Interface variants of a minibinder against GemA

Target, the GemA protein from Paenibacillaceae: MRTDTSNKTPPQLLKKIWALAKEVGMDEDSVRAITQRMTGQDRLSALSKAEACLIIDAINVYAGKAKSRPRSRISKGQHWKIKQLEKELGWADDPAHLRNFIRKYYKVDHIDWLTPKRASDLIESLKNVLARQQNKHG

Starting binder, 69 residues: QETIEELEEELEDLMAFIMIFLRLAREMSPESRRRIRQNLRRQMRELMRQFREARRREAENGGAGAADQ

Here is the predicted structure of the unmutated complex.
Amino acid sequence: MRTDTSNKTPPQLLKKIWALAKEVGMDEDSVRAITQRMTGQDRLSALSKAEACLIIDAINVYAGKAKSRPRSRISKGQHWKIKQLEKELGWADDPAHLRNFIRKYYKVDHIDWLTPKRASDLIESLKNVLARQQNKHG
Amino acid sequence: QETIEELEEELEDLMAFIMIFLRLAREMSPESRRRIRQNLRRQMRELMRQFREARRREAENGGAGAADQ
């Protein structure tokens, strides 16, 4: 009966999550996106043991579907995270807003043309913009 | 703003995640189970809303040149 005795997943289980992700070719943004989708938050250190097991199984499902997007240069998780941030920023009503942002700072017309590295940089930039919005209101 | 094909892919992912959750739910605390269930349910409702909007937009685009729909 160890379902609630550990508020945090053991460090060994976190290492297994990252090792599995590496083995199946899933980047950090994808792992965090799955974690956000399943649990409502993207910090893996905040997972319980049962939640970590949930994430391991979800990674295996995601890995089986990753090859369904051959034209995009970025991972499915990166694509999902960028769309999540667009929505949180209040830009979903104006599709050109994100396009103008990436055109200005990354010289591409669509998120699908970003490299994986640039997509990761974009994700961090959008997180910073969102944090500034939340600080201004809160 | 996602295509119907993209939304179908999202739905397939979400259904798989729900099945994984149901398999592991007994091993979760009541709090974790409730939180994850509510999170997945919210995503399903939003995804269904996006499907309806995307189908409406496609119907309007397909009919815009010939007939008002």

The site is mainly helical. Target residues Met38, Leu54, Ala58, Val61 and Tyr62 form a largely nonpolar surface, bordered by the charges of Arg37, Glu51, Asp57 and Lys65. The binder lays its first helix along this surface, turns through a loop and returns with a second helix. All structures and binding effects described here, however plausible, are computed rather than measured.

Following p.Glu12Asp + p.Arg35Tyr, the complex shows impaired predicted binding. The variant cannot be placed reliably. Binder Glu12 had a backbone hydrogen bond with target Lys65, while Arg35 bonded to the target's Thr39 backbone and paired with its Glu51. Tyrosine cannot form that salt bridge, a possible cause of the loss.

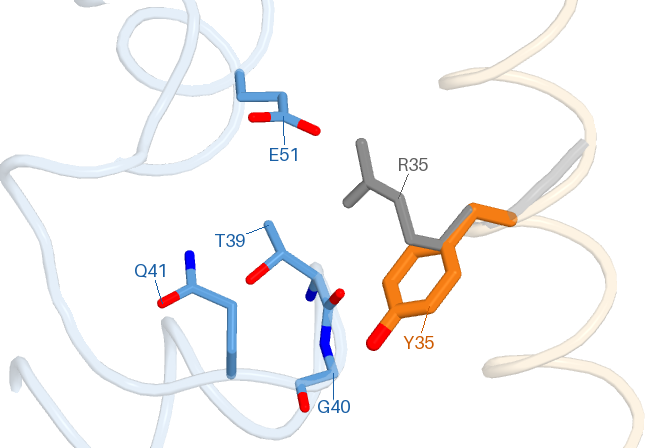
p.Arg35Tyr overlaid on the earlier pose near target Thr39 and Glu51, with the old side chain gray, the new one orange and target residues blue. Here and below, any dashes link polar atoms that lie close in one sampled model; some don't hold up in repeat predictions, and the text doesn't count them.

For p.Glu9Gln + p.Asn39Leu, the computed verdict is neutral. Binder position 9 trades a salt bridge with target Arg69 for contact with Thr115. Leucine cannot make Asn39's hydrogen bonds to the target backbone at Arg37 and Met38, and rests against target Thr39 instead. The pose shifts, and the new packing may offset the lost bonds.

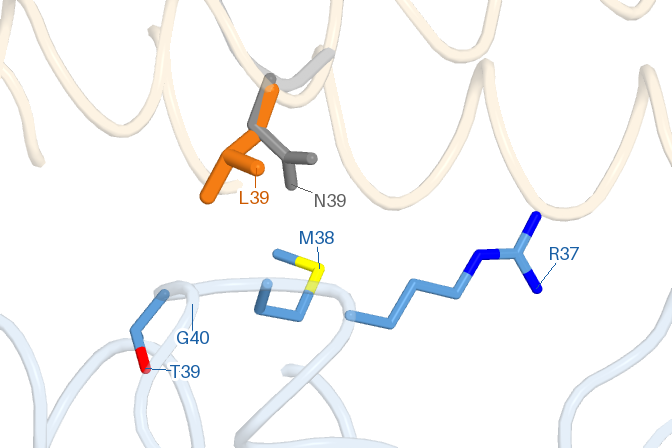
p.Asn39Leu near target Arg37, Met38 and Thr39, with the old binder overlaid on the new pose.

The predicted verdict on p.Gln1Pro + p.Met28Leu is improved binding. In the binder's loop, Met28 met only target Leu54, whereas branched Leu28 also reaches Ala50 and Glu51. Pro1 has no lasting target contact, so a snugger loop is the likelier explanation, though it is not tested alone. Both edits are carried forward.

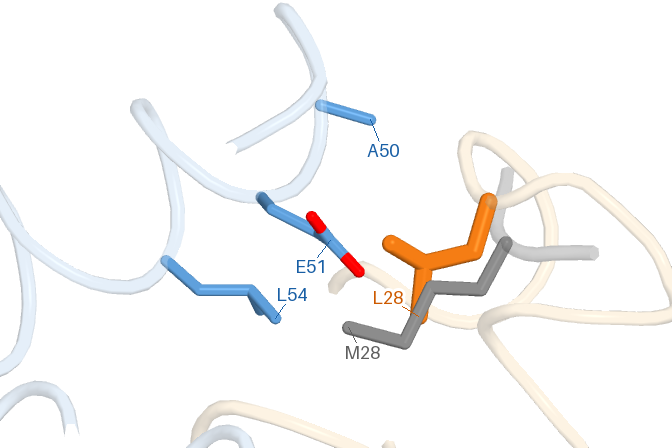
p.Met28Leu beside target Ala50, Glu51 and Leu54.

Following p.Phe17Tyr + p.Ser32Ala, modelled binding is essentially unchanged from the best design so far. The ring, midway along the first helix, still covers target Arg37, Met38 and Ala58 but leaves Ile34 and Tyr62. Ala32 lacks serine's hydrogen bond to target Glu51. Keeping an aromatic ring appears to preserve enough packing.

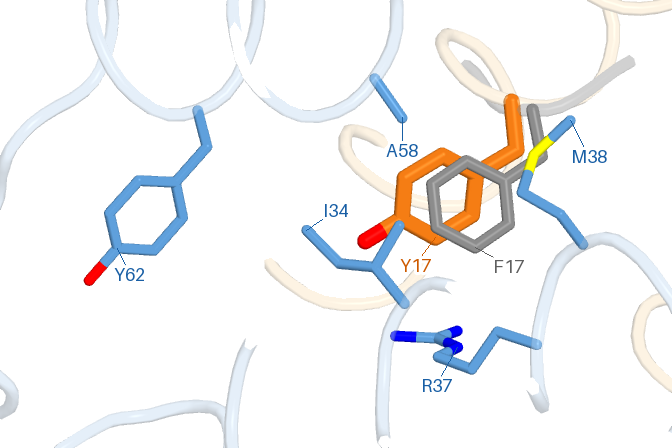
p.Phe17Tyr among target Ile34, Arg37, Met38, Ala58 and Tyr62.

For p.Ile20Trp + p.Leu24Val + p.Asn39Gln, the computed verdict is a large loss. No dependable pose emerges. Binder Ile20 fitted among target Met38, Leu54, Asp57, Ala58 and Val61, where tryptophan may be too bulky. Valine may fall short of target Cys53 and Leu54, and the longer glutamine may misplace the amide that bonded to the target backbone.

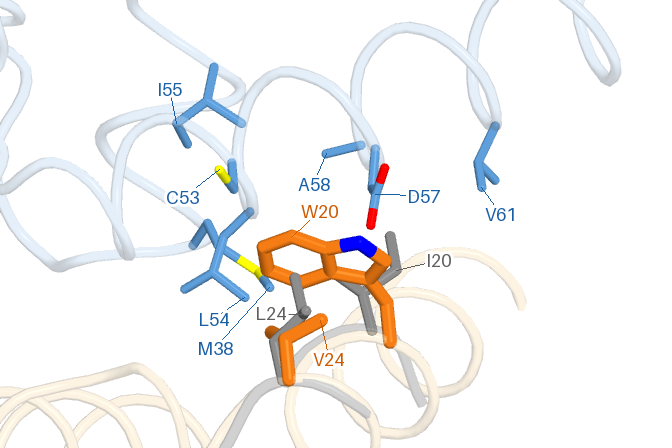
p.Ile20Trp + p.Leu24Val overlaid on the earlier pose near target Cys53, Leu54 and Ala58.

The predicted verdict on p.Phe21Pro + p.Arg35Lys is greatly reduced binding. The binder's placement becomes uncertain. Its Phe21 only grazed target Met38 and Leu54, but proline lacks a backbone amide hydrogen and may disrupt the first helix. Lysine keeps the charge, yet may not span target Thr39 and Glu51 as arginine did.

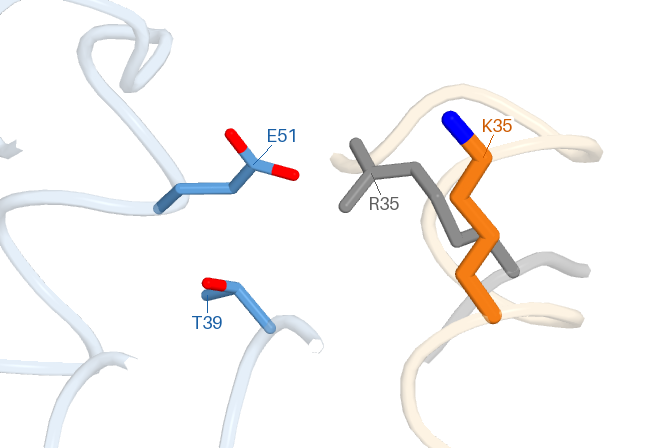
p.Arg35Lys beside target Thr39 and Glu51.

Following p.Glu9Tyr + p.Ile20Trp, the complex shows severely impaired predicted binding. Tyrosine removes the charge that paired with target Arg69, and tryptophan again accompanies an unresolved pose. The repetition suggests that the space around binder position 20 cannot hold a large double ring.

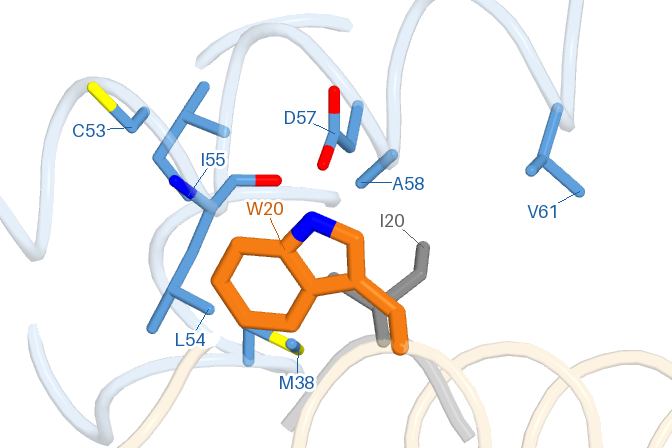
p.Ile20Trp overlaid on the earlier pose near target Met38, Leu54, Ala58 and Val61.

For p.Asp13Glu + p.Glu27Met, the computed verdict is neutral. Binder Asp13 lay against target Tyr62 and paired with Lys65 and Arg69; the longer glutamate pairs with target Arg37 instead, apparently an even exchange. Binder position 27 only brushes target Ala50 with either side chain.

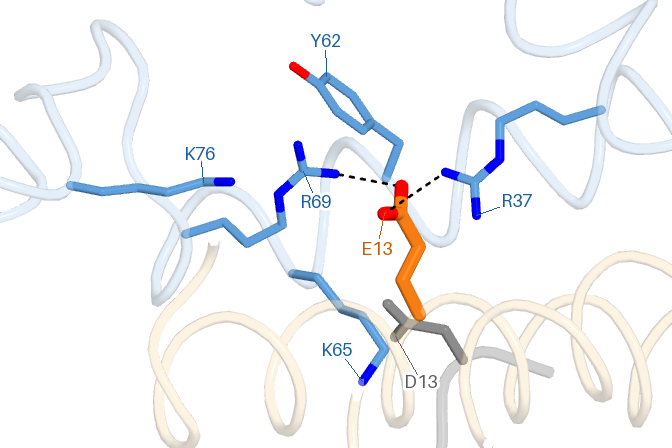
p.Asp13Glu among target Arg37, Tyr62, Lys65 and Arg69.

The predicted verdict on p.Glu10Asp + p.Leu28Val is reduced binding. Binder Asp10 gains a salt bridge with target Arg37, but Val28 scarcely reaches target Ala50 and Leu54, and binder Ile36 leaves target Thr39. Lost packing at the loop probably outweighs the new charge pair.

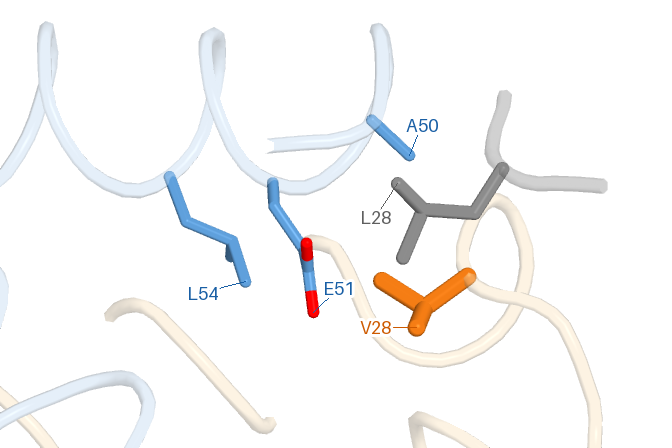
p.Leu28Val beside target Ala50, Glu51 and Leu54.

Following p.Glu9Arg + p.Glu31Leu, modelled binding is impaired. Binder Arg9 puts a positive charge near target Arg69, so repulsion may replace attraction. Leu31, in the second helix, loses glutamate's contact with target Arg2. The pose also shifts, and the backbone hydrogen bond between binder Glu12 and target Lys65 disappears.

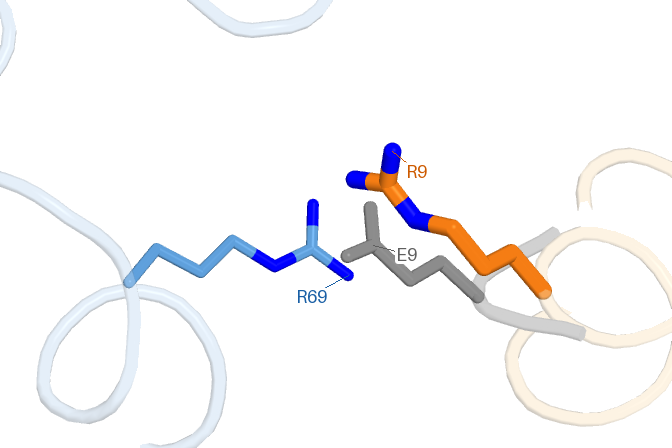
p.Glu9Arg beside target Arg69.

For p.Glu10Asn + p.Ser32Ala + p.Gln50Asp, the computed verdict is a gain. Binder Asn10 makes a backbone hydrogen bond with target Arg37, which glutamate hardly reached. Ala32 gives up the bond to target Glu51, and binder Asp50 has no consistent target contact. The new bond may contribute, but its share is unknown. All three edits are carried forward.

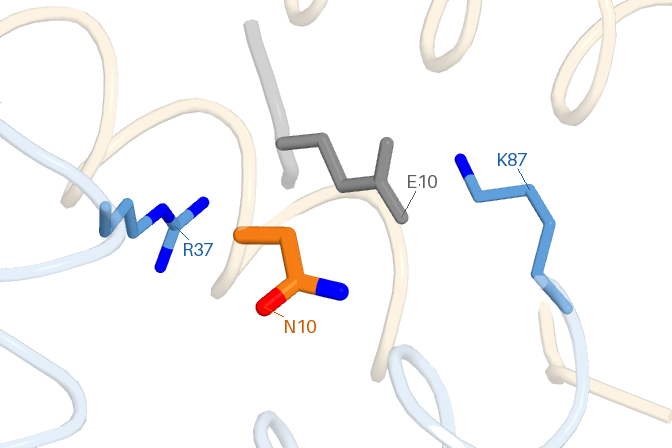
p.Glu10Asn with target Arg37 and Lys87.

The predicted verdict on p.Leu14Pro + p.Gln43Arg is greatly reduced binding. No trustworthy pose is found. Binder Leu14 had little target contact, but proline may distort its helix. Binder Gln43 hydrogen-bonded to both the backbone and side chain of target Arg37, where arginine would face a like charge.

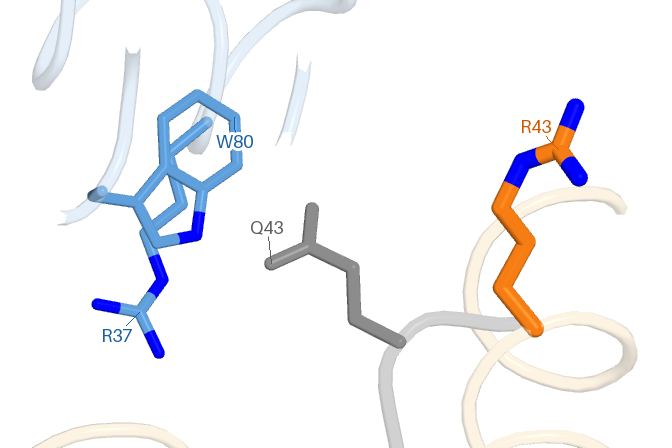
p.Gln43Arg overlaid on the earlier pose near target Arg37 and Trp80.

Following p.Phe17Glu + p.Asn39Thr, the complex shows severely impaired predicted binding. Its geometry is uncertain. Binder Phe17 covered target Ile34, Arg37, Met38, Ala58 and Tyr62, and burying a carboxylate there is probably costly. Threonine may also be too short to reproduce Asn39's bonds to the target backbone.

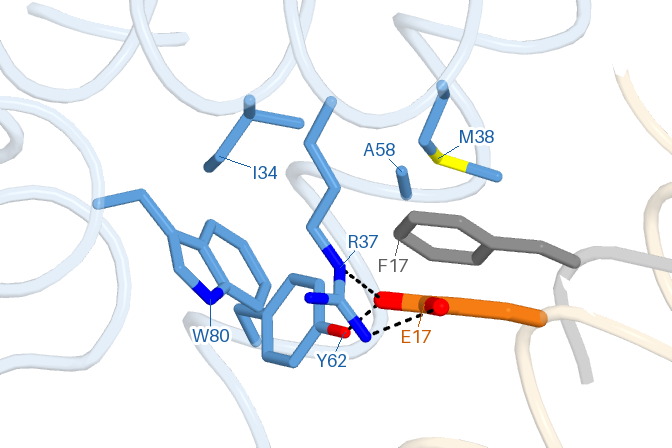
p.Phe17Glu among target Ile34, Arg37, Met38, Ala58 and Tyr62.

For p.Glu9Asp + p.Asp13Val + p.Ile20Val, the computed verdict is neutral. Asp9 moves its salt bridge from target Arg69 to Arg71. Val13 keeps contact with target Tyr62 while losing the bridges to Lys65 and Lys76, suggesting that these are dispensable. The smaller Val20 still sits against target Leu54 and Asp57, and exchanges Met38 and Ala58 for Val61.

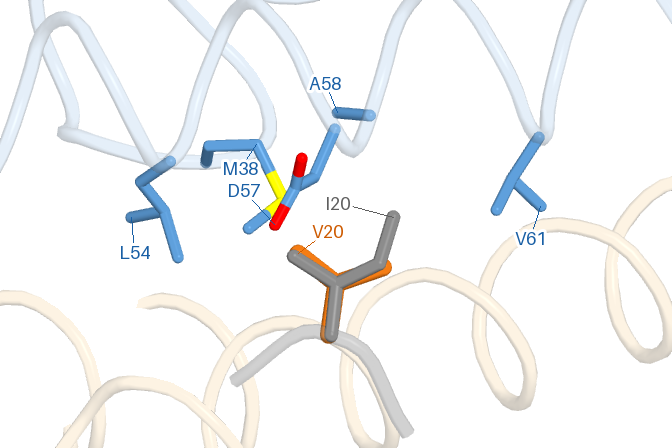
p.Ile20Val among target Met38, Leu54, Asp57, Ala58 and Val61.

The predicted verdict on p.Glu2Ala + p.Glu9Tyr is roughly unchanged binding. Binder position 2 remains peripheral. Tyr9 replaces the salt bridge to target Arg69 with packing and a backbone hydrogen bond, and binder Glu12 takes over the charge pairing, while binder positions 10 and 13 lose contacts. This tolerance further implicates tryptophan in the earlier p.Glu9Tyr + p.Ile20Trp result.

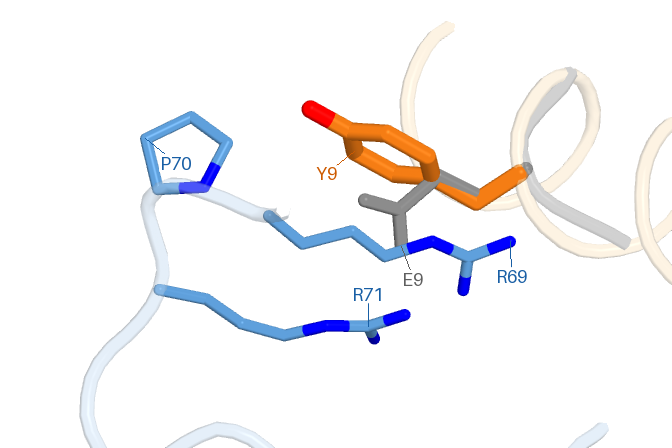
p.Glu9Tyr near target Arg69, Pro70 and Arg71, with the old binder overlaid on the new pose.

Following p.Leu14Arg + p.Phe17Ser + p.Ala32Met, modelled binding is severely impaired. The variant has no well-defined placement. Serine is small and polar, and probably leaves the phenylalanine's space unfilled. Added positive charge near target Arg37, or methionine's bulk near target Glu51, could also contribute.

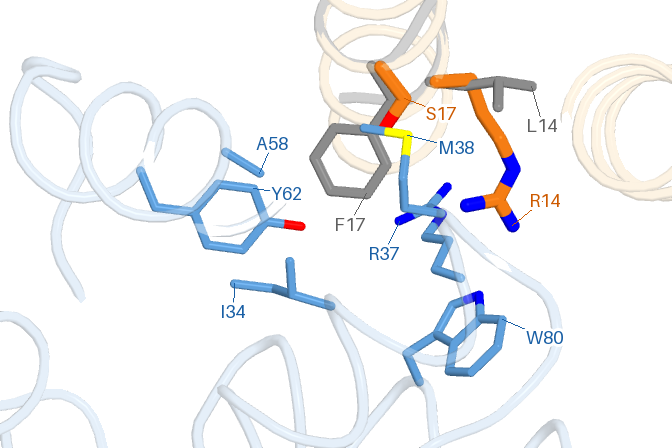
p.Leu14Arg + p.Phe17Ser overlaid on the earlier pose near target Arg37, Met38 and Tyr62.

For p.Asp13Ile + p.Ala32Ser, the computed verdict is a gain. Ile13 gives up the salt bridges to target Lys65 and Lys76 and nestles against Arg37 and Tyr62. Binder Ala16 and Phe17 now reach target Val61, although binder Ile20 leaves target Ala58. Ser32 restores the hydrogen bond to target Glu51. Broader nonpolar packing and the restored bond may both help, and both edits are carried forward.

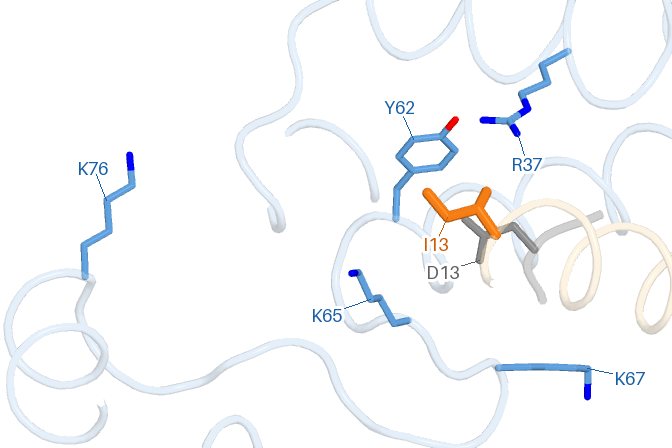
p.Asp13Ile among target Arg37, Tyr62, Lys65 and Lys76.

The predicted verdict on p.Phe17Glu + p.Leu24Val is greatly reduced binding. The pose is again unresolved. A charge replaces the ring that covered target Met38 and its neighbours, and a shorter side chain faces target Cys53 and Leu54, plausibly weakening the first helix's hold in both places.

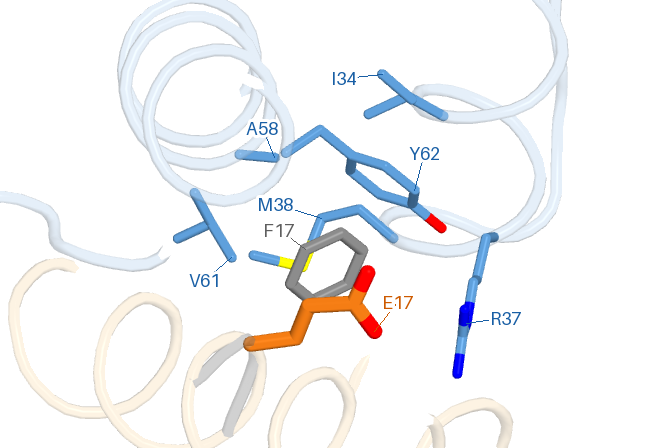
p.Phe17Glu overlaid on the earlier pose near target Met38, Ala58, Val61 and Tyr62.

Following p.Leu14Gln + p.Asn39Glu, the complex shows severely impaired predicted binding. No reliable arrangement results. Unlike asparagine, glutamate cannot donate hydrogen bonds to the backbone carbonyls of target Arg37 and Met38, and it may repel them, as the tolerated leucine would not. Binder Leu14's slight contact with target Arg37 explains little, but an effect there cannot be excluded.

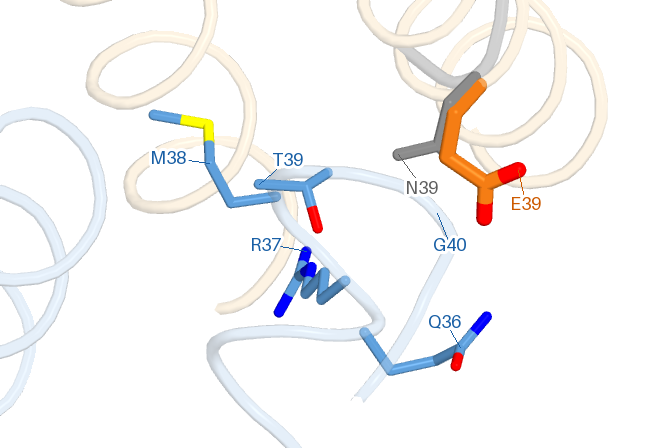
p.Asn39Glu overlaid on the earlier pose near target Arg37, Met38 and Thr39.

The best design overall carries p.Gln1Pro + p.Glu10Asn + p.Asp13Ile + p.Met28Leu + p.Gln50Asp, with serine restored at position 32. It is predicted to bind far better than the starting binder, and its interface is modelled with confidence.

Final binder: PETIEELEENLEILMAFIMIFLRLARELSPESRRRIRQNLRRQMRELMRDFREARRREAENGGAGAADQ

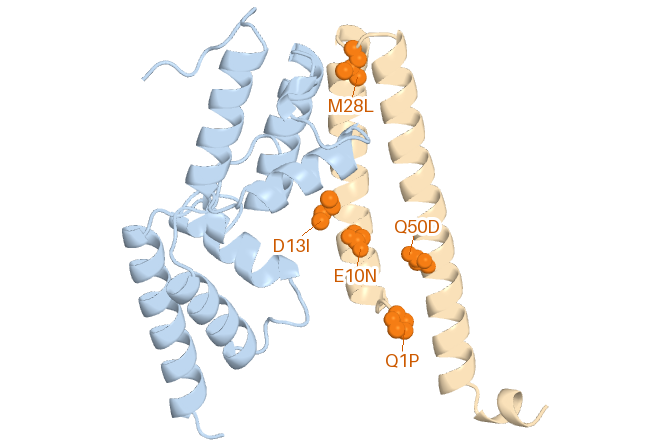
The final complex, with the target pale blue, the binder pale orange and side chains that differ from the start as orange spheres.

Against GemA, the predictions favor a nonpolar stripe along the binder's first helix and loop: isoleucine at 13, an aromatic ring at 17, isoleucine or valine at 20, and leucine at 24 and 28. This stripe covers target Met38 and the helical face from Ala50 to Tyr62. On the second helix, they favor keeping binder Arg35, Asn39 and Gln43 as hydrogen-bond donors to the target backbone from Arg37 to Thr39, although leucine at binder position 39 is tolerated with a shifted pose. Binder Arg35 and, less critically, Ser32 engage target Glu51.

The predictions disfavor acidic or small polar side chains at binder position 17, tryptophan at 20, shortening at 24 or 28, glutamate at 39, proline within the first helix, and positive charge facing target Arg37 or Arg69. Each of these preferences is inferred from variants that combine edits.